An antibody approaching this site on the IS110-like transposase N-terminal domain from Eubacteriales faced a chemical patchwork. Acidic and basic side chains lay among aromatic and aliphatic ones, spread over strands, loops and helical surface, so the binder had to cover greasy patches while accommodating charges and exposed backbone.

Target sequence: MLILGCDVGSETHYVRAIDTRGRELSKSALPFSNSSEGFQSAKEWAIKIAAANNKNQIVMGLEPTGHYWFSLATWMITNGISVVQVNPYAVKQTKEVNPSANQG

Starting Fv: VH: EVQLLESGPELVRLGASVKVSCKASGYTFTDFLMYWVKQSHGKSLEWIGYIDPDVDVKSYNQKFKGKATLTVDKSSSTAFMHLNSLTSEDSAVYYCARRNSGSRGGYYIEYWGQGTSVTVSS VL: DIVMTQAAPSVPVTPGESVSISCRSSKSFSNRRGLGLIYWFLQRPGQSPQLLIYRLSNRASGVPDRFSGSGSGTAFTLRISKVEAEDVGVYYCMQAPKMPYTFGGGTKLDVK

In silico complex, binder last:
């Protein structure tokens, strides 16, 4: 299973890919626009990472704070990527240790 | 030592094409996004887009869609930018620039190529 | 696109003086996420840009502590205390909260 960790912003999101053991499979966090074009680019990227690492399932983890995640989550579900809710407290602690989680 | 070595100056005719190369050394090429930046008249900087060399995924500034095409050759650790249908407005210095991985310290551009001067003549 | 404006195209300065270089955005970055994606670069004559400040106020490796960045909302400042002759060049701000990433027009520091 490929797990997408997404740092949700108002205009630009950043995504990285990990396995079920927490090992990072993506090399660099990918920026994508908060738009259908950006969402398609992120999906294409995730499929390529999954293929390169022999993963057959993709799940995106999102923090559902504010309203910026809604269009991303809706698009992903409609386009075949399952979305799960992550703990907002755990995401905040990640942002304090990993600056990519502080990106808007 | 991280180095980005760009191809030499290009003098090209209106309507022609040019391909700028950026050879990376001193790091694992596929671990980092590559950005491209245009500098006109030595003053303005414009972000062209990026390529993820690990999986060949790209994103462009809308201004450069149809003008620029970004590619990589993993075996030679080289990024390329192709500019088509050249006009005088494409005369500029073009930089490749490596973004960090985005783990700790945030997202920033630390390493730049030396620049490739492209001059479009009539 | 977010427009970044550096109203002063050049600023003369005498070595040892302090100077501030201003940058304004066409969109407010009122939350910490937006402010965390403001950057400053120096381009010395004949050289490529070099990163000075990342995430609003953090100095890049090897950058002296006489360089500092600050700002909020739409207004951002690079301050250089005790300017040295080697500080000559053009200073650019950049925003990264929204793709496409955009730069200011540059401010030349003219060290006398």
């Amino acid at each position: 299973m490929l797990i997408l960790g997404c740092d949700v912003g108002s205009e630009t999101h950043y995504v990285r890919a990990i396995d079920t053991r927490g090992r990072e499979l993506s090399k660099s966090a990918l920026p994508f626009s908060n738009s259908s074009e950006g969402f398609q680019s992120a999906k294409e990227w995730a499929i390529k990472i999954a293929a390169a690492n022999n993963k057959n399932q993709i799940v995106m983890g999102l923090e559902p704070t504010g309203h910026y995640w809604f269009s991303l989550a809706t698009w992903m579900i409609t386009n075949g990527i399952s979305v799960v809710q992550v703990n907002p407290y755990a995401v905040k602690q990640t942002k304090e240790v990993n600056p990519s989680a502080n990106q808007g | 030592e991280v180095q980005l070595l760009e191809s030499g100056p290009e003098l090209v005719r209106l309507g022609a094409s040019v391909k700028v190369s950026c050879k990376a050394s001193g790091y694992t090429f596929t671990d980092f996004l590559m950005y491209w930046v245009k500098q006109s008249h030595g003053k303005s900087l414009e972000w062209i887009g990026y390529i993820d060399p690990d999986v060949d995924v790209k994103s462009y500034n809308q201004k450069f869609k149809g003008k620029a095409t970004l590619t990589v050759d993993k075996s030679s650790s080289t990024a390329f930018m192709h500019l088509n249908s050249l006009t005088s407005e494409d005369s500029a210095v073009y930089y490749c620039a490596r973004r960090n991985s985005g783990s700790r310290g945030g997202y920033y551009i630390e390493y730049w190529g030396q620049g490739t001067s492209v001059t479009v003549s009539s | 696109d977010i427009v970044m404006t550096q109203a002063a195209p050049s600023v003369p300065v005498t070595p040892g003086e302090s100077v501030s270089i201003s940058c304004r955005s066409s969109k407010s970055f009122s939350n910490r996420r937006g402010l965390g994606l403001i950057y400053w670069f120096l381009q010395r004559p004949g050289q490529s840009p070099q990163l000075l400040i990342y995430r609003l106020s953090n100095r890049a490796s090897g950058v002296p502590d006489r360089f500092s960045g600050s700002g909020s909302g739409t207004a951002f400042t690079l301050r250089i205390s005790k300017v040295e002759a080697e500080d000559v060049g053009v200073y650019y701000c950049m925003q990264a909260p929204k793709m496409p990433y955009t730069f200011g027009g540059g401010t030349k520091l003219d060290v006398k």

All structures and outcomes here were computed, and none was measured in the lab. HC and LC mark the binder's heavy and light chains, each numbered sequentially rather than by an antibody scheme. Every mutant was made from, and compared with, the best design so far, which I call the working design.

In the HC D54L mutant, predicted recognition of the target improved over the starting design. In CDR-H2, HC Asp54 had rested against target Lys27 without forming a salt bridge. The leucine packed instead on target Ser26 and the helix residue Ile49, which suggests that this spot suited a hydrocarbon better than a carboxylate that is costly to strip of water. HC Ser101 also gained a backbone hydrogen bond to target Arg16. The improvement came despite the loss of a salt bridge from HC Lys65 to target Glu37 and of backbone hydrogen bonds from HC Asp56 to target Lys48 and LC Met99 to target Thr12. The mutation was carried forward.

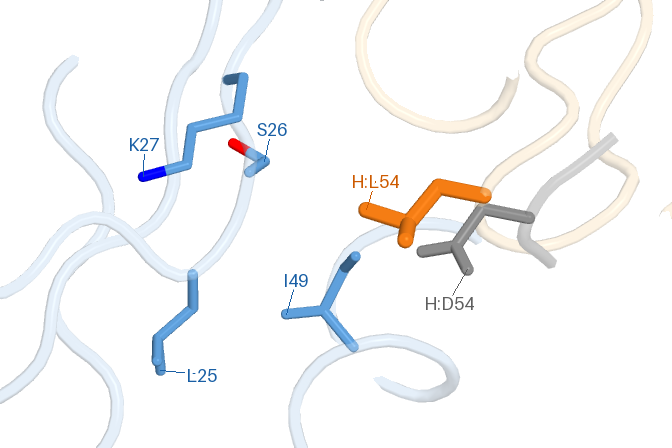
HC D54L near target Leu25, Ser26, Lys27 and Ile49, with the old side chain gray, the new one orange and target residues blue. Throughout, dashed lines are the polar contacts of just the one model drawn; the discussion ignores those that don't recur across predictions.

With LC P97D engineered in, the target was predicted to find a tighter partner. This CDR-L3 position kept its backbone hydrogen bond to target Thr12, while the aspartate added a hydrogen bond to target Ser10 and lay against Glu11 despite their like charges. LC Arg33 gained a salt bridge to target Asp7 and a hydrogen bond to the Val8 backbone, and HC Val55 slipped off target Trp45. Removing the proline ring may have let the loop settle better, though this mutant alone could not separate that from the new side chain's contribution. It joined the working design.

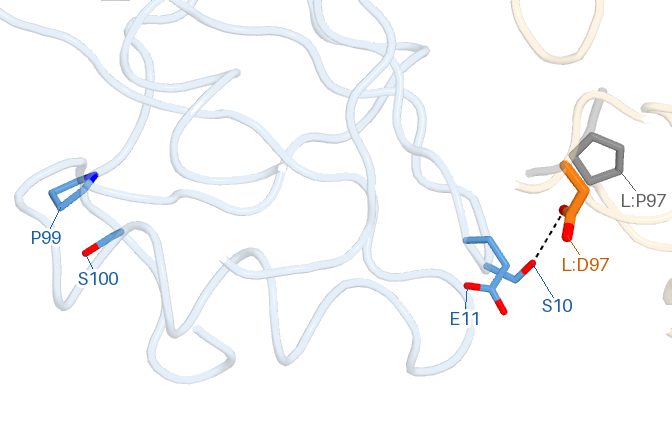
LC P97D with target Ser10, Glu11, Pro99 and Ser100.

With HC D31Q installed, the binder proved far inferior in the predictions. HC Asp31, in CDR-H1, had packed on target Lys27 and made a backbone hydrogen bond to Ser28. The mutant could not be placed reliably on the target, so there were no new contacts to interpret. My guess is that a short, negative side chain beside the lysine helped position the loop in a way that a longer, neutral amide could not. The aspartate stayed.

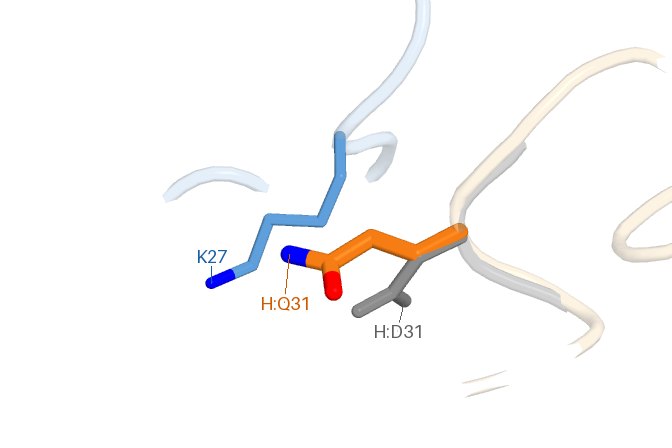
HC D31Q near target Lys27, with the mutant overlaid on the earlier design's pose.

The way I read the predictions, LC M99F was a loss for binding. The CDR-L3 methionine and its replacement both packed on target Pro31, Phe32 and Ser33, so the contacts did not explain the drop. Possibly a flexible chain followed this strand better than a rigid ring. The methionine was kept.

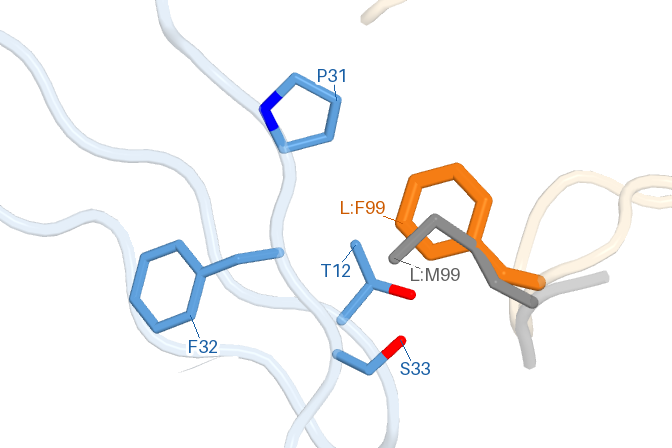
LC M99F with target Thr12, Pro31, Phe32 and Ser33.

As for LC R32S, the modelled binder ended up binding about as well as before. The CDR-L1 arginine had only grazed target Thr65, and the serine only grazed Val8. HC Tyr107 picked up packing on target Asp7, to no net effect. The long, charged side chain apparently contributed little, and the working design stayed as it was.

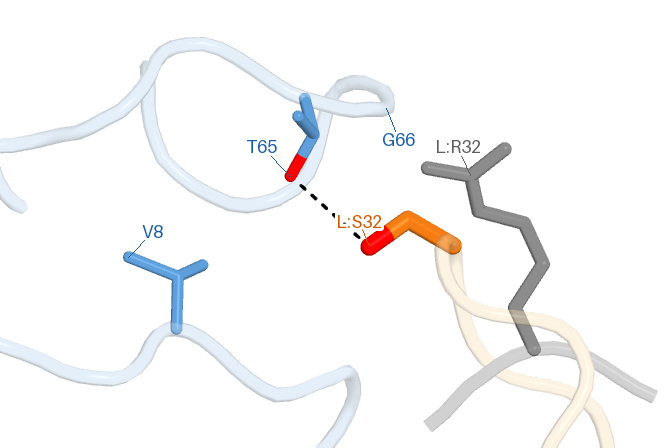
LC R32S near target Val8, Thr65 and Gly66, with the old binder overlaid on the new pose.

In the LC S30V mutant, computed recognition equalled that of the working design. Neither residue made lasting contact with the target from this CDR-L1 position, so the extra hydrocarbon presumably had nothing to bury against. It was not adopted.

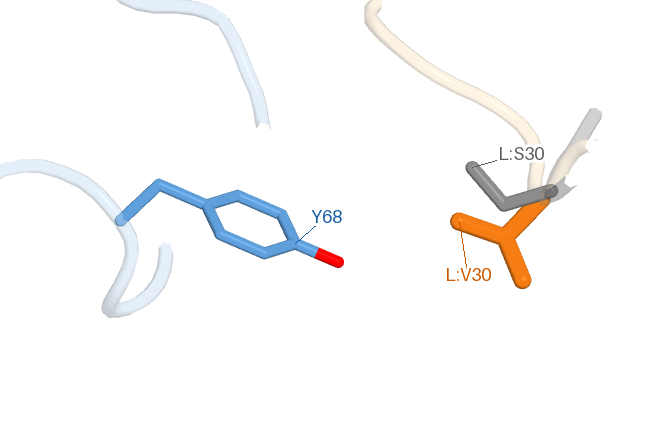
LC S30V with target Tyr68.

Engineering in LC A96S left the target with an unchanged partner, by prediction. Both small residues merely brushed target Tyr14 from CDR-L3, and the added hydroxyl found no hydrogen bond across the interface. HC Tyr107 again gained packing on target Asp7 without evident benefit. The alanine remained.

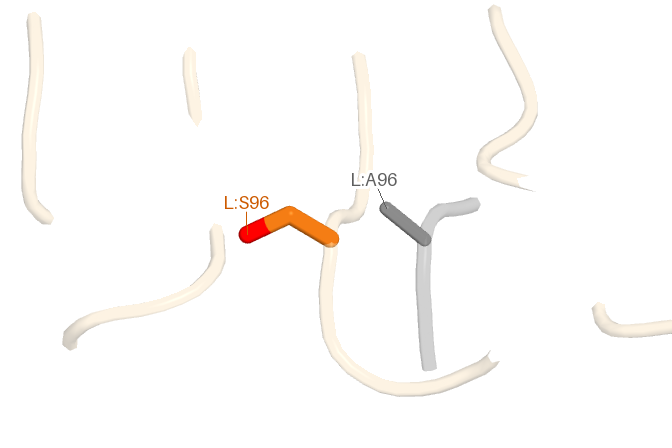
LC A96S, with no target residue close enough to be drawn.

With LC D97L installed, the binder was predicted to be equivalent. Leucine gave up the hydrogen bond to target Ser10 but removed the like-charge pairing with Glu11, keeping the packing there and the backbone hydrogen bond to Thr12. LC Lys27 also came to pack on target Glu11. Either these changes cancelled, or the earlier gain owed more to losing proline than to adding a carboxylate. The working design kept its aspartate.

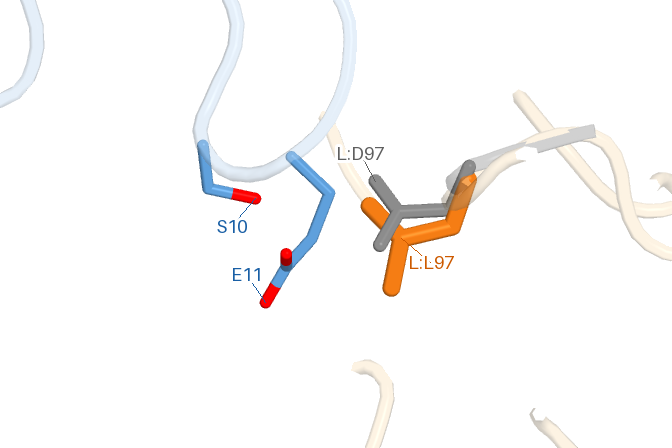
LC D97L with target Ser10 and Glu11.

As I see it, HC S103G was a computed non-event for binding. This CDR-H3 serine barely reached target Arg16, and the same held for glycine. Neither losing the hydroxyl nor loosening the backbone seemed to matter, and the mutation was set aside.

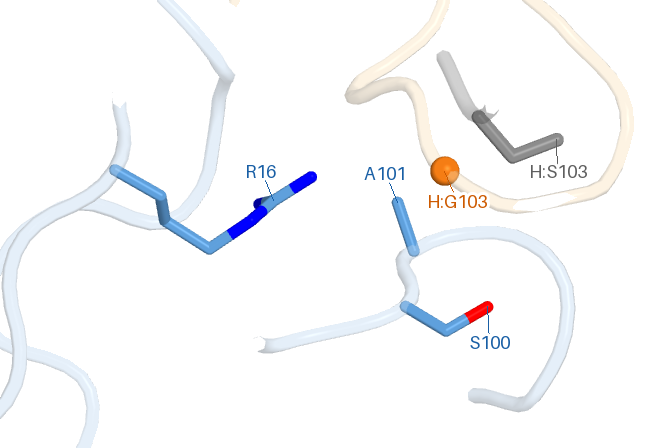
HC S103G with target Arg16, Ser100 and Ala101.

As for HC S103N, predicted binding again came out about the same. An amide can accept a hydrogen bond from arginine, but this one remained at the fringe of target Arg16. With serine, glycine and asparagine all alike, the side chain here seemed peripheral, and serine stayed.

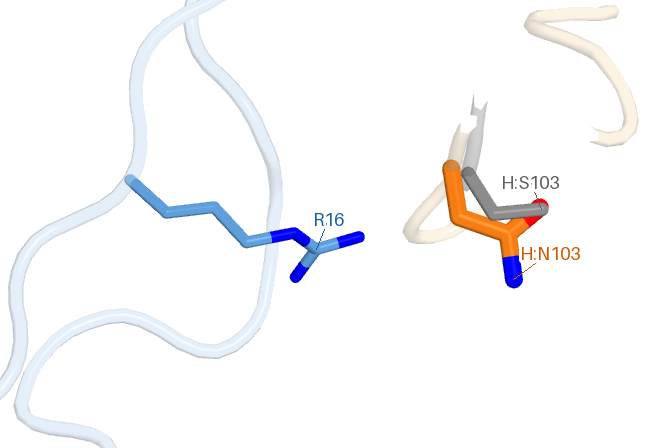
HC S103N with target Arg16.

In the LC D97E mutant, modelled recognition matched the working design. Glutamate preserved the hydrogen bond to target Ser10, the packing on Glu11 and the backbone bond to Thr12, and its longer reach apparently eased the like-charge approach. However, LC Arg33 lost its salt bridge to target Asp7 and its hydrogen bond to Val8. Those contacts were either dispensable or offset, and the mutation was not kept.

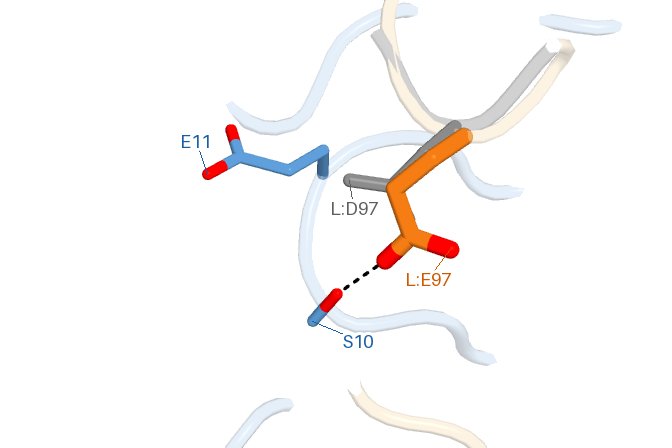
LC D97E with target Ser10 and Glu11.

Given HC S101Y, the target was expected to find the binder neither tighter nor looser. This CDR-H3 position kept its backbone hydrogen bond to target Arg16 and its backbone-to-backbone bond with Ala29. The ring added packing on target Lys27, and HC Leu33 gained contact with target Leu30. I inferred that the main chain did the useful work here, since the extra bulk bought nothing. Serine was retained.

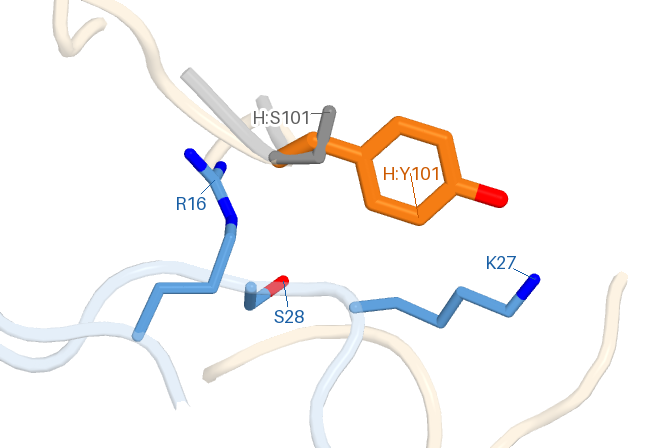
HC S101Y with target Arg16, Lys27 and Ser28.

With HC D56E installed, the binder proved equivalent in the calculations. Both acids only skimmed target Lys48 from CDR-H2, so the extra methylene delivered no salt bridge. HC Val55 regained target Trp45 while HC Val57 lost its packing on target Lys48, which looked like an even trade along the helix. The working design was unchanged.

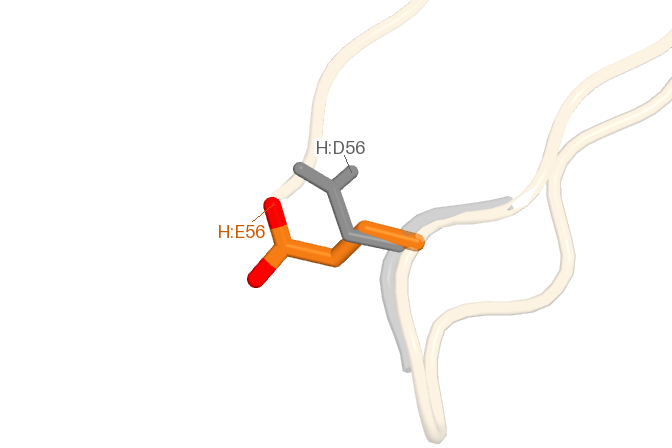
HC D56E, with no target residue near enough to be shown.

To my eye, HC Y107I was a predicted loss for binding. In the working design, this CDR-H3 tyrosine hydrogen-bonded to target Asp7 and packed on Tyr14 and Ala29. Isoleucine retained only the Tyr14 contact. LC Arg33 also lost its hydrogen bond to the target Val8 backbone, and renewed packing of HC Val55 on target Trp45 did not compensate. Tyrosine probably suited this spot by combining a broad ring with a hydroxyl that reached the acid, though the mutant removed both at once. The tyrosine stayed.

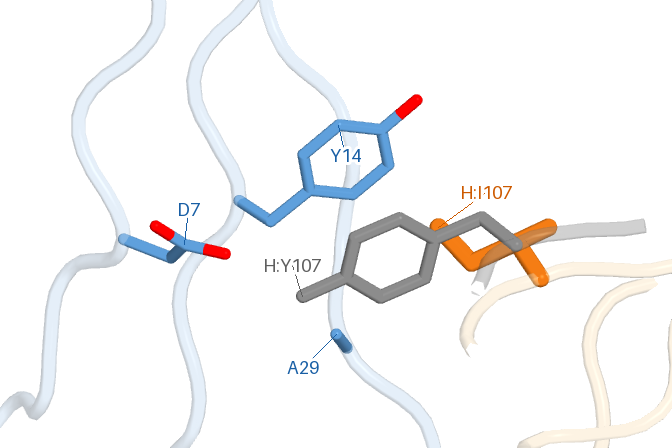
HC Y107I with target Asp7, Tyr14 and Ala29.

As for LC D97A, the binder was predicted to bind about as well as before. Alanine shed the side-chain contacts with target Ser10 and Glu11, including the repulsive one, leaving just the backbone hydrogen bond to Thr12. Since aspartate, leucine, glutamate and alanine all performed alike, relief from proline's constraint became the likeliest reason for the original gain. Aspartate remained in place.

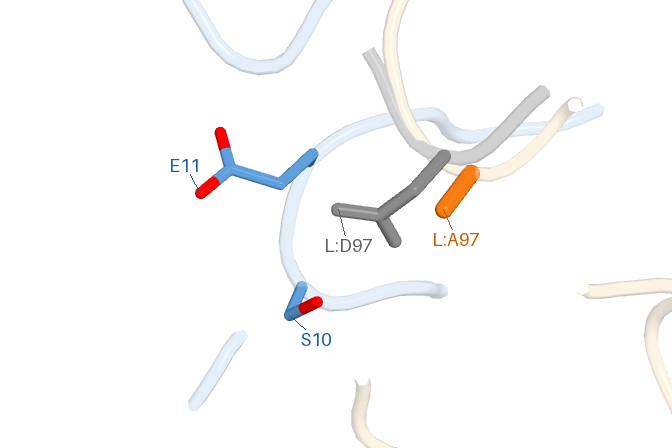
LC D97A with target Ser10 and Glu11.

In the HC Y50L mutant, predicted recognition was level with the working design. The CDR-H2 tyrosine had packed on target Leu30 and Pro31 and hydrogen-bonded to the Pro31 backbone, whereas leucine kept only the Pro31 packing. Meanwhile HC Leu33 gained contact with target Ser28 and Leu30, and HC Val55 with target Trp45. These neighbors may have made up the difference, but the mutation was not carried forward.

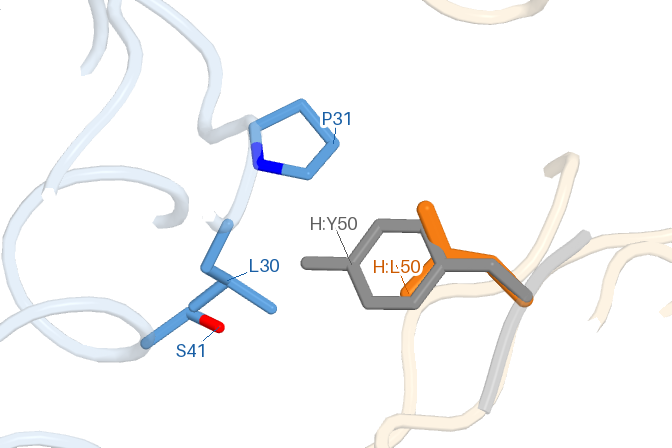
HC Y50L with target Leu30, Pro31 and Ser41.

With LC R32Y engineered in, the target was predicted to find an unchanged partner. Where arginine had hardly reached target Thr65, tyrosine packed on Val8, Gly9, Thr65, Gly66 and Tyr68, and hydrogen-bonded to both the backbone and the side chain of Thr65. HC Arg104 also gained a salt bridge to target Asp7. The contacts did not explain why so much new interface brought no advantage, and the mutation was left out.

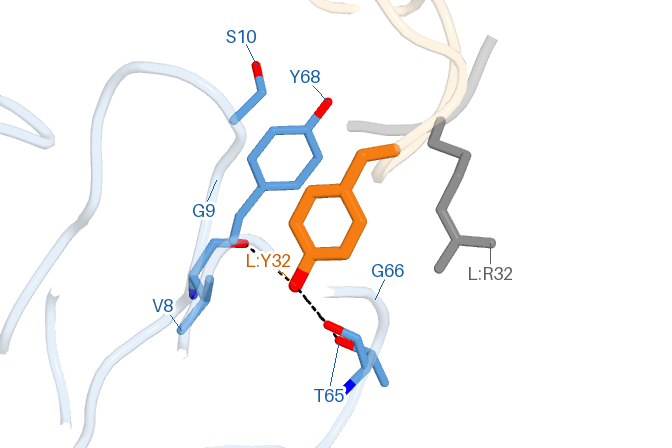
LC R32Y with target Val8, Gly9, Ser10, Thr65, Gly66 and Tyr68.

The best design overall therefore carried HC D54L and LC P97D. It was predicted to bind better than the starting Fv, with a confidently modelled interface.

Final Fv: VH: EVQLLESGPELVRLGASVKVSCKASGYTFTDFLMYWVKQSHGKSLEWIGYIDPLVDVKSYNQKFKGKATLTVDKSSSTAFMHLNSLTSEDSAVYYCARRNSGSRGGYYIEYWGQGTSVTVSS VL: DIVMTQAAPSVPVTPGESVSISCRSSKSFSNRRGLGLIYWFLQRPGQSPQLLIYRLSNRASGVPDRFSGSGSGTAFTLRISKVEAEDVGVYYCMQADKMPYTFGGGTKLDVK

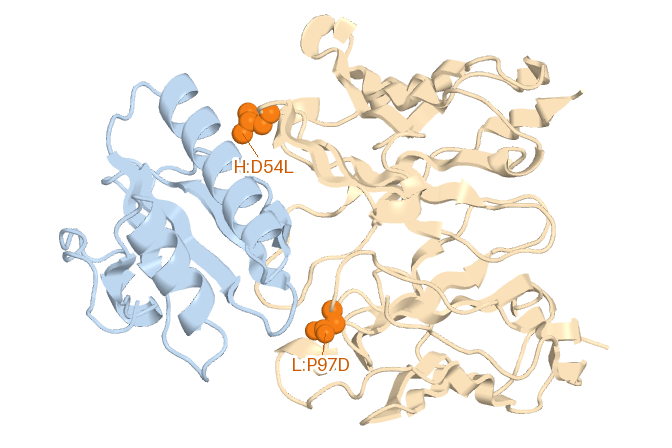
The whole final complex, with the target pale blue, the binder pale orange and the side chains that differ from the start as orange spheres.

For this target, the predictions favored aspartate at HC 31 beside target Lys27, leucine at HC 54 against target Ile49, tyrosine at HC 107 spanning target Asp7, Tyr14 and Ala29, and flexible methionine at LC 99 along target Pro31 to Ser33. HC 101 and LC 97 seemed to work mainly through backbone hydrogen bonds and tolerated quite different side chains, provided LC 97 was not proline. The modelled interface also used HC Val55 and Val57 on the target helix, and salt bridges from HC Arg104, LC Lys27 and LC Arg33 to target Glu63, Glu11 and Asp7 respectively, though none of these binder residues was mutated.

The predictions argued most strongly against glutamine at HC 31, and also against phenylalanine at LC 99, isoleucine at HC 107 and a return to aspartate at HC 54. HC 50 accepted leucine as well as tyrosine. The substitutions tried at HC 56, HC 103, LC 30, LC 32 and LC 96 offered no predicted gain, even when they added contacts.